Student: The target is the large ribosomal subunit protein uL14 from Candida albicans. Its sequence is: MSGSGASGNKFRMSLALPVGAVMNCADNSGARNLYVLAVKGTGARLNRLPAAAAGDMVMATVKKGKPELRKKVMPAIVIRQSKPWRRRDGVYLYFEDNAGVIVNPKGEMKGSAITGPVAKECADLWPRIASNSGVVV

The starting minibinder, 63 residues long, is: DLVNRILKMNEAEIKEAFRRRGYRAEVSSRPEYFMGREVLALGLRPLSDLGSKPTKQRIVYPQ

Predicted structure:
Amino acid sequence: MSGSGASGNKFRMSLALPVGAVMNCADNSGARNLYVLAVKGTGARLNRLPAAAAGDMVMATVKKGKPELRKKVMPAIVIRQSKPWRRRDGVYLYFEDNAGVIVNPKGEMKGSAITGPVAKECADLWPRIASNSGVVV
Amino acid sequence: DLVNRILKMNEAEIKEAFRRRGYRAEVSSRPEYFMGREVLALGLRPLSDLGSKPTKQRIVYPQ
Repeated sequence: MSGSGASGNKFRMSLALPVGAVMNCADNSGARNLYVLAVKGTGARLNRLPAAAAGDMVMATVKKGKPELRKKVMPAIVIRQSKPWRRRDGVYLYFEDNAGVIVNPKGEMKGSAITGPVAKECADLWPRIASNSGVVV
Repeated sequence: DLVNRILKMNEAEIKEAFRRRGYRAEVSSRPEYFMGREVLALGLRPLSDLGSKPTKQRIVYPQ
């Protein structure tokens, strides 16, 4: 179960981002992409690769972006995923990209703005992301 | 909630809903399907930067 440290429970989602995946950085921090190193809350399980969905917090590094952001391990939260997922009402949704935003361990964004829509599953769990979101879908 | 409202709207209503939220929405006329269901395919650009690459999303109509 993902989302430890966030309020409420999350409906189970299809996992889009395994460890090693690269996603766009949708904030204005200066990072262009984020490489997923670990997914918070996955636990230790044999023969299972950790993977993340929209709303999950991951540990990530910046592979493209400002030099001061690269070669650092930082928390990030996934805001969009390209793998289709089902909502409780039976509607499926997906984006054409995977995207995340850099945060501190409390879920507070490094940047001040988000480009593009934010999945409702993410906004519902992370109030600071919701407040910086222009459109929540 | 927004997604469920959009699935009941025509194209003009969809465009207005996103405009109110700061986005220009383009609705694709090309047929697209997921698991045999029709897909509403949208491209979204912030109104503050209409030259930007759109963020594309897909919403699958229920049967």

Where does it sit?

Tutor: Its fourth strand pairs with the target's stretch from Y92 to E96, while other binder residues reach the target loops around P117 and V135. All structures and binding effects here come from computation, so treat them as plausible estimates rather than measurements.

Student: Can V60F be regarded as beneficial for engaging the target?

Tutor: No, it is predicted to be very detrimental. In the fourth strand, V60 lies against target Y92 and shares a backbone hydrogen bond with it. Phenylalanine keeps the contact but loses the bond, perhaps because its bulk pushes the strands apart.

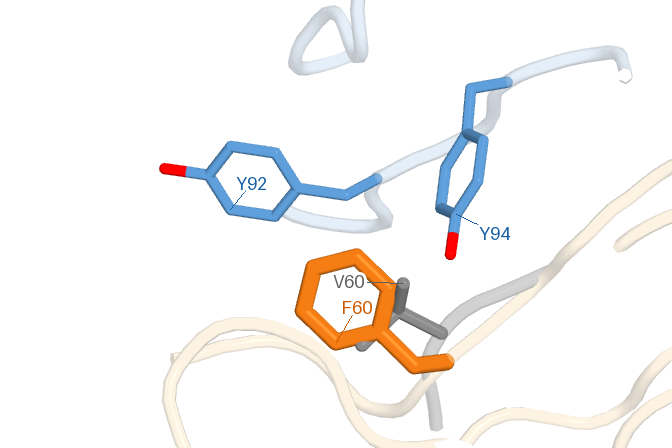
V60F beside target Y92 and Y94, with the old side chain gray, the new one orange and target residues blue. Throughout, dashed lines are the polar contacts of just the one model drawn; the discussion ignores those that don't recur across predictions.

Student: Is the F34I mutant a gain or a loss for binding?

Tutor: A large predicted loss. F34, in the second strand, rests against target P84 and Y92, whereas isoleucine only grazes target Y94. A flat ring probably spans that surface better than a short, branched chain.

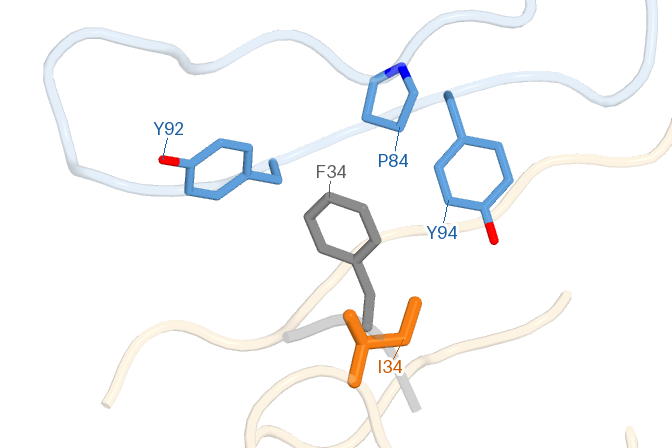
F34I with target P84, Y92 and Y94.

Student: Does I59N strengthen binding?

Tutor: No, modelled binding gets far weaker. I59, in the fourth strand, meets target L93, and the mutant cannot be placed reliably. A polar amide is likely a poor partner for leucine.

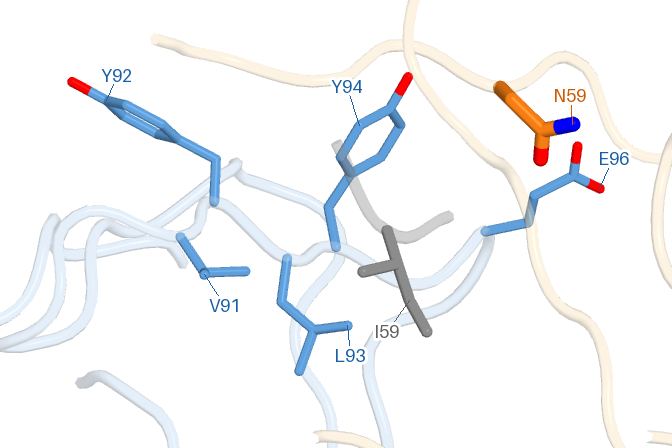
I59N laid onto the parent's pose, near target V91, Y92 and L93.

Student: Can E32V be considered beneficial?

Tutor: No, it is computed to be highly detrimental. E32, in the second strand, only brushes target Y94, yet with valine the binder's placement becomes uncertain. That light contact doesn't explain so large an effect.

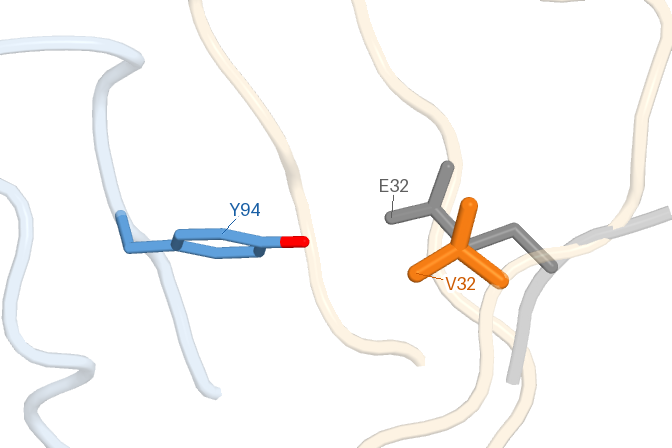
E32V near target Y94.

Student: In your view, is Q57R a gain or a loss?

Tutor: A heavy loss, by prediction. Q57, in the fourth strand, touches target F95 and V137, while arginine leaves no dependable pose. These nonpolar neighbours may not accommodate a long, charged side chain.

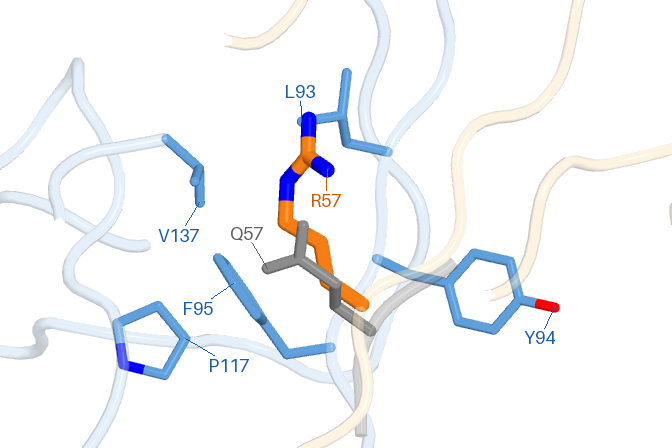
Q57R among target L93, F95, P117 and V137.

Student: Does M35Q make binding stronger?

Tutor: No, predicted binding stays about the same, so the parent sequence stands. The binder's loop residue M35 leans on target Y92, which glutamine hardly reaches. That contact seems to contribute little.

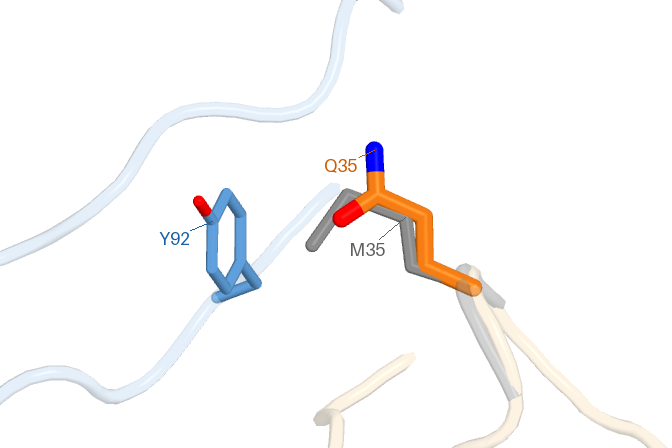
M35Q beside target Y92.

Student: Is V3Y beneficial for engagement?

Tutor: No, it is expected to be very detrimental. V3, in the first helix, sits against target V137, and the mutant has no convincing placement. The ring may be too large for the space.

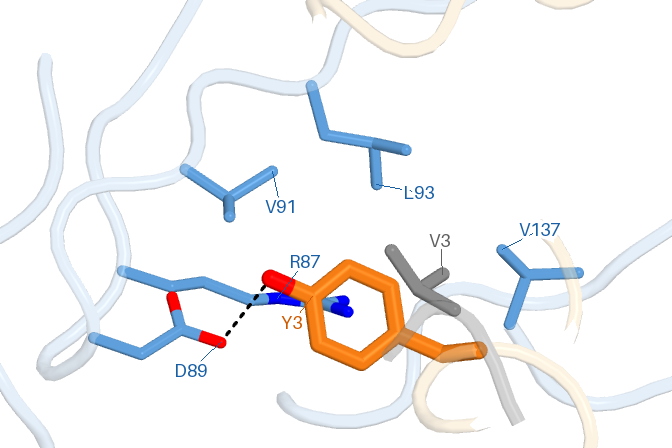
V3Y with target R87, V91, L93 and V137.

Student: Would you call T55I a gain or a loss?

Tutor: A predicted gain, and this mutant becomes the parent sequence. T55, in the fourth strand, contacts target R80 and P117. Isoleucine keeps both and adds target T115, so a larger, nonpolar side chain seems to fill the spot better.

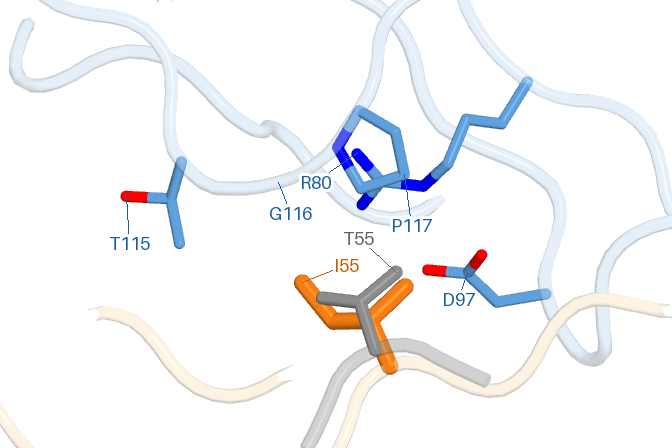
T55I with target R80, T115 and P117.

Student: Does R21A strengthen binding over that parent?

Tutor: No, computed binding gets much weaker. Arginine and alanine both touch target V135 from the second helix, so the contacts alone don't explain it. Arginine's long chain may cover more surface.

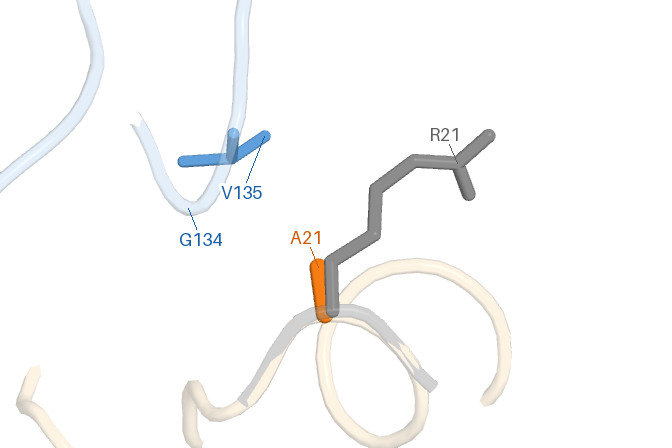
R21A near target G134 and V135.

Student: Can F18K be regarded as helpful?

Tutor: No, it is predicted to do great harm. F18, in the second helix, covers target V135, and with lysine the binder finds no trustworthy pose. Putting charge into a hydrophobic contact is the likely cost.

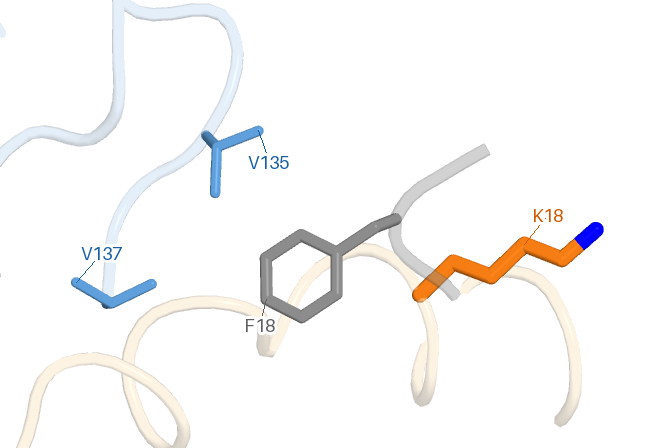
F18K laid onto the parent's pose, with target V135 and V137.

Student: Is the R21L mutant a gain or a loss?

Tutor: A loss in the predictions. Leucine still meets target V135, as arginine does. Since alanine also falls short, nonpolar contact alone seems insufficient, and arginine's length or charge may matter.

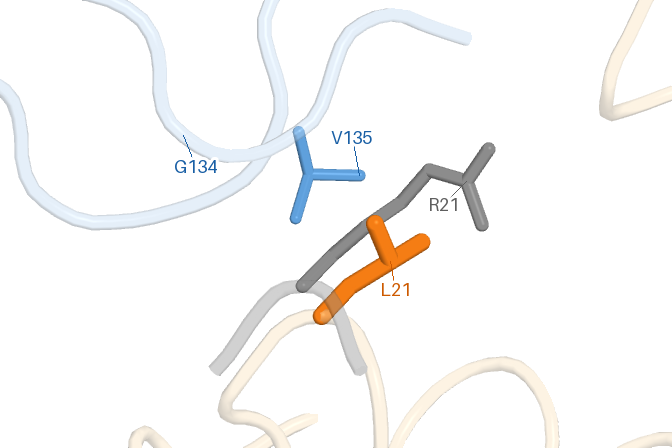
R21L beside target G134 and V135.

Student: Does Q57L strengthen binding?

Tutor: Yes, it strengthens predicted binding and joins T55I in the parent sequence. Before the change, Q57 now rests only on target F95. Leucine contacts both F95 and target V137, and the binder's F18 also reaches V137. Taken with Q57R, this suggests the site prefers a moderately sized hydrophobic residue.

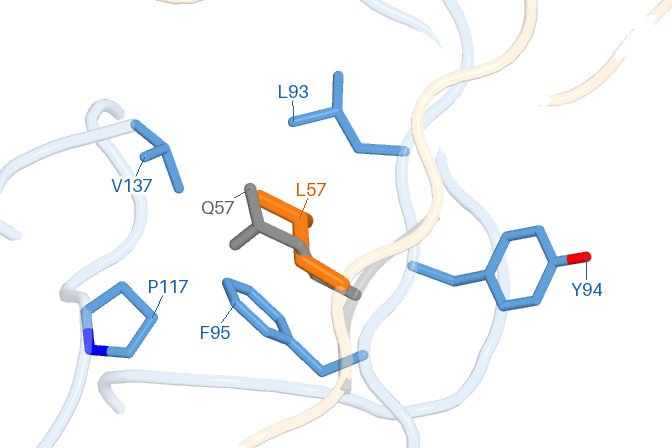
Q57L among target L93, F95, P117 and V137.

Student: Can K56V be counted as beneficial?

Tutor: Yes, it is modelled as beneficial, and it is carried forward too. Valine keeps lysine's backbone hydrogen bond and packing with target E96 but gives up the salt bridge. A hydrogen bond from the binder's E32 to target Y94 also goes. Those losses don't explain a gain, but valine's preference for strands may steady the fourth strand.

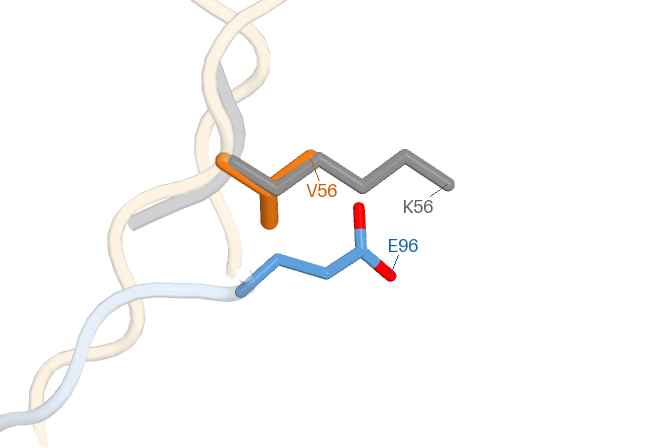
K56V beside target E96.

Student: Is F34Y a gain or a loss?

Tutor: Seemingly neither; the prediction is a wash, and F34 stays. Tyrosine lies against target P84 and Y92 just as phenylalanine does. Alongside F34I, this points to the aromatic ring as what matters.

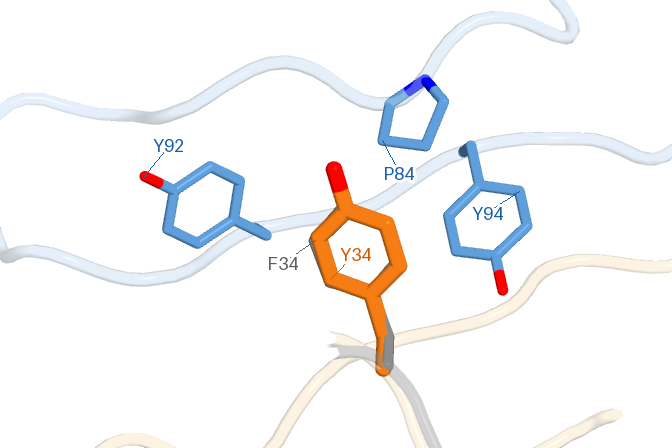
F34Y with target P84, Y92 and Y94.

Student: Does N4L tighten binding?

Tutor: No, expected binding is about the same, and the change is not kept. In the first helix, N4 hydrogen-bonds to target D89. Leucine merely rests against it, and the binder's D1 loses contact with target K120. Neither lost interaction appears essential.

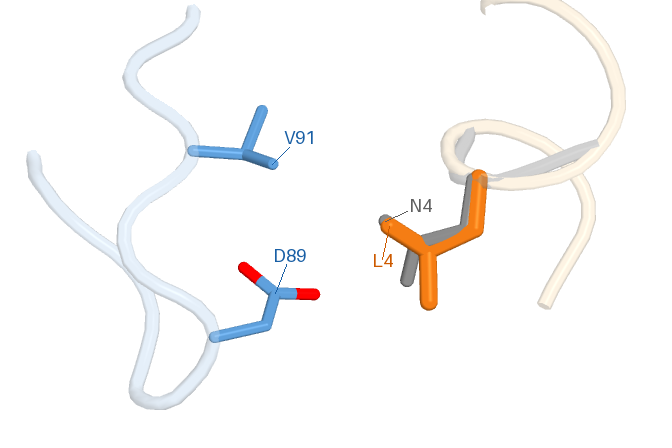
N4L near target D89 and V91.

Student: Can A12D be regarded as beneficial?

Tutor: No, it is predicted to be inconsequential, so A12 remains. Neither residue makes lasting contact with the target from this part of the second helix, which probably explains why a charge is tolerated.

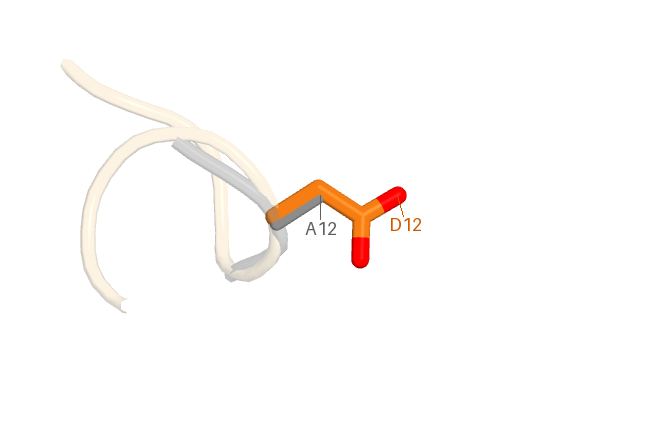
A12D, with no target residue close enough to draw.

Student: Would you judge I59Y a gain or a loss?

Tutor: A computed loss. In the current parent sequence, I59 only skims target V91, Y92 and L93. Tyrosine presses on L93, but the binder's N4 loses its hydrogen bond to target D89. Given N4L, that bond alone is an unlikely cause; the ring may disturb the fit more widely.

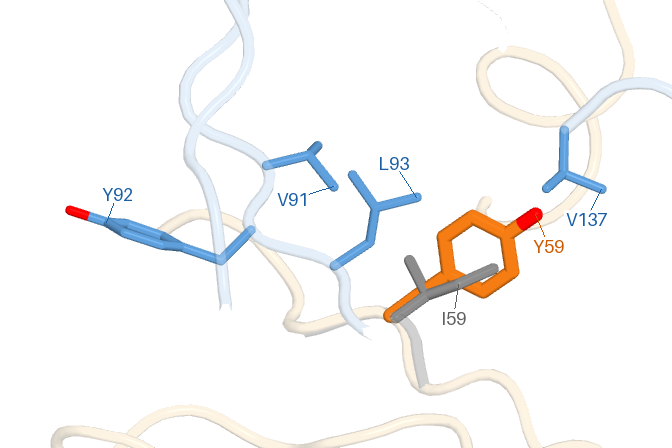
I59Y with target V91, Y92, L93 and V137.

Student: Which design comes out best overall?

Tutor: T55I+K56V+Q57L, which is predicted to bind far better than the start, with a confidently modelled interface. Its sequence is: DLVNRILKMNEAEIKEAFRRRGYRAEVSSRPEYFMGREVLALGLRPLSDLGSKPIVLRIVYPQ

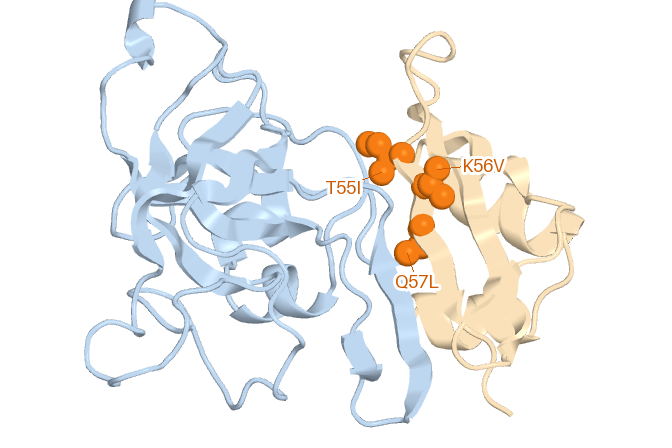
The final complex, with the target pale blue, the binder pale orange and the side chains changed by T55I+K56V+Q57L as orange spheres.

Student: What does this target want from a binder?

Tutor: The predictions favor a strand whose positions 56, 58 and 60 form backbone hydrogen bonds with target E96, Y94 and Y92. Along it they prefer branched, nonpolar side chains: isoleucine at 55 against target T115 and P117, valine at 56, leucine at 57 against target F95 and V137, isoleucine at 59 and valine at 60. Elsewhere on the binder, they favor an aromatic ring at 34 for target P84 and Y92, with V3, F18 and R21 around target V135 and V137.

They disfavor large rings at binder positions 3, 59 and 60, positive charge at 18 and 57, asparagine at 59, valine at 32, and shorter nonpolar replacements for R21. Positions 4, 12 and 35 appear more forgiving, at least for the changes tried.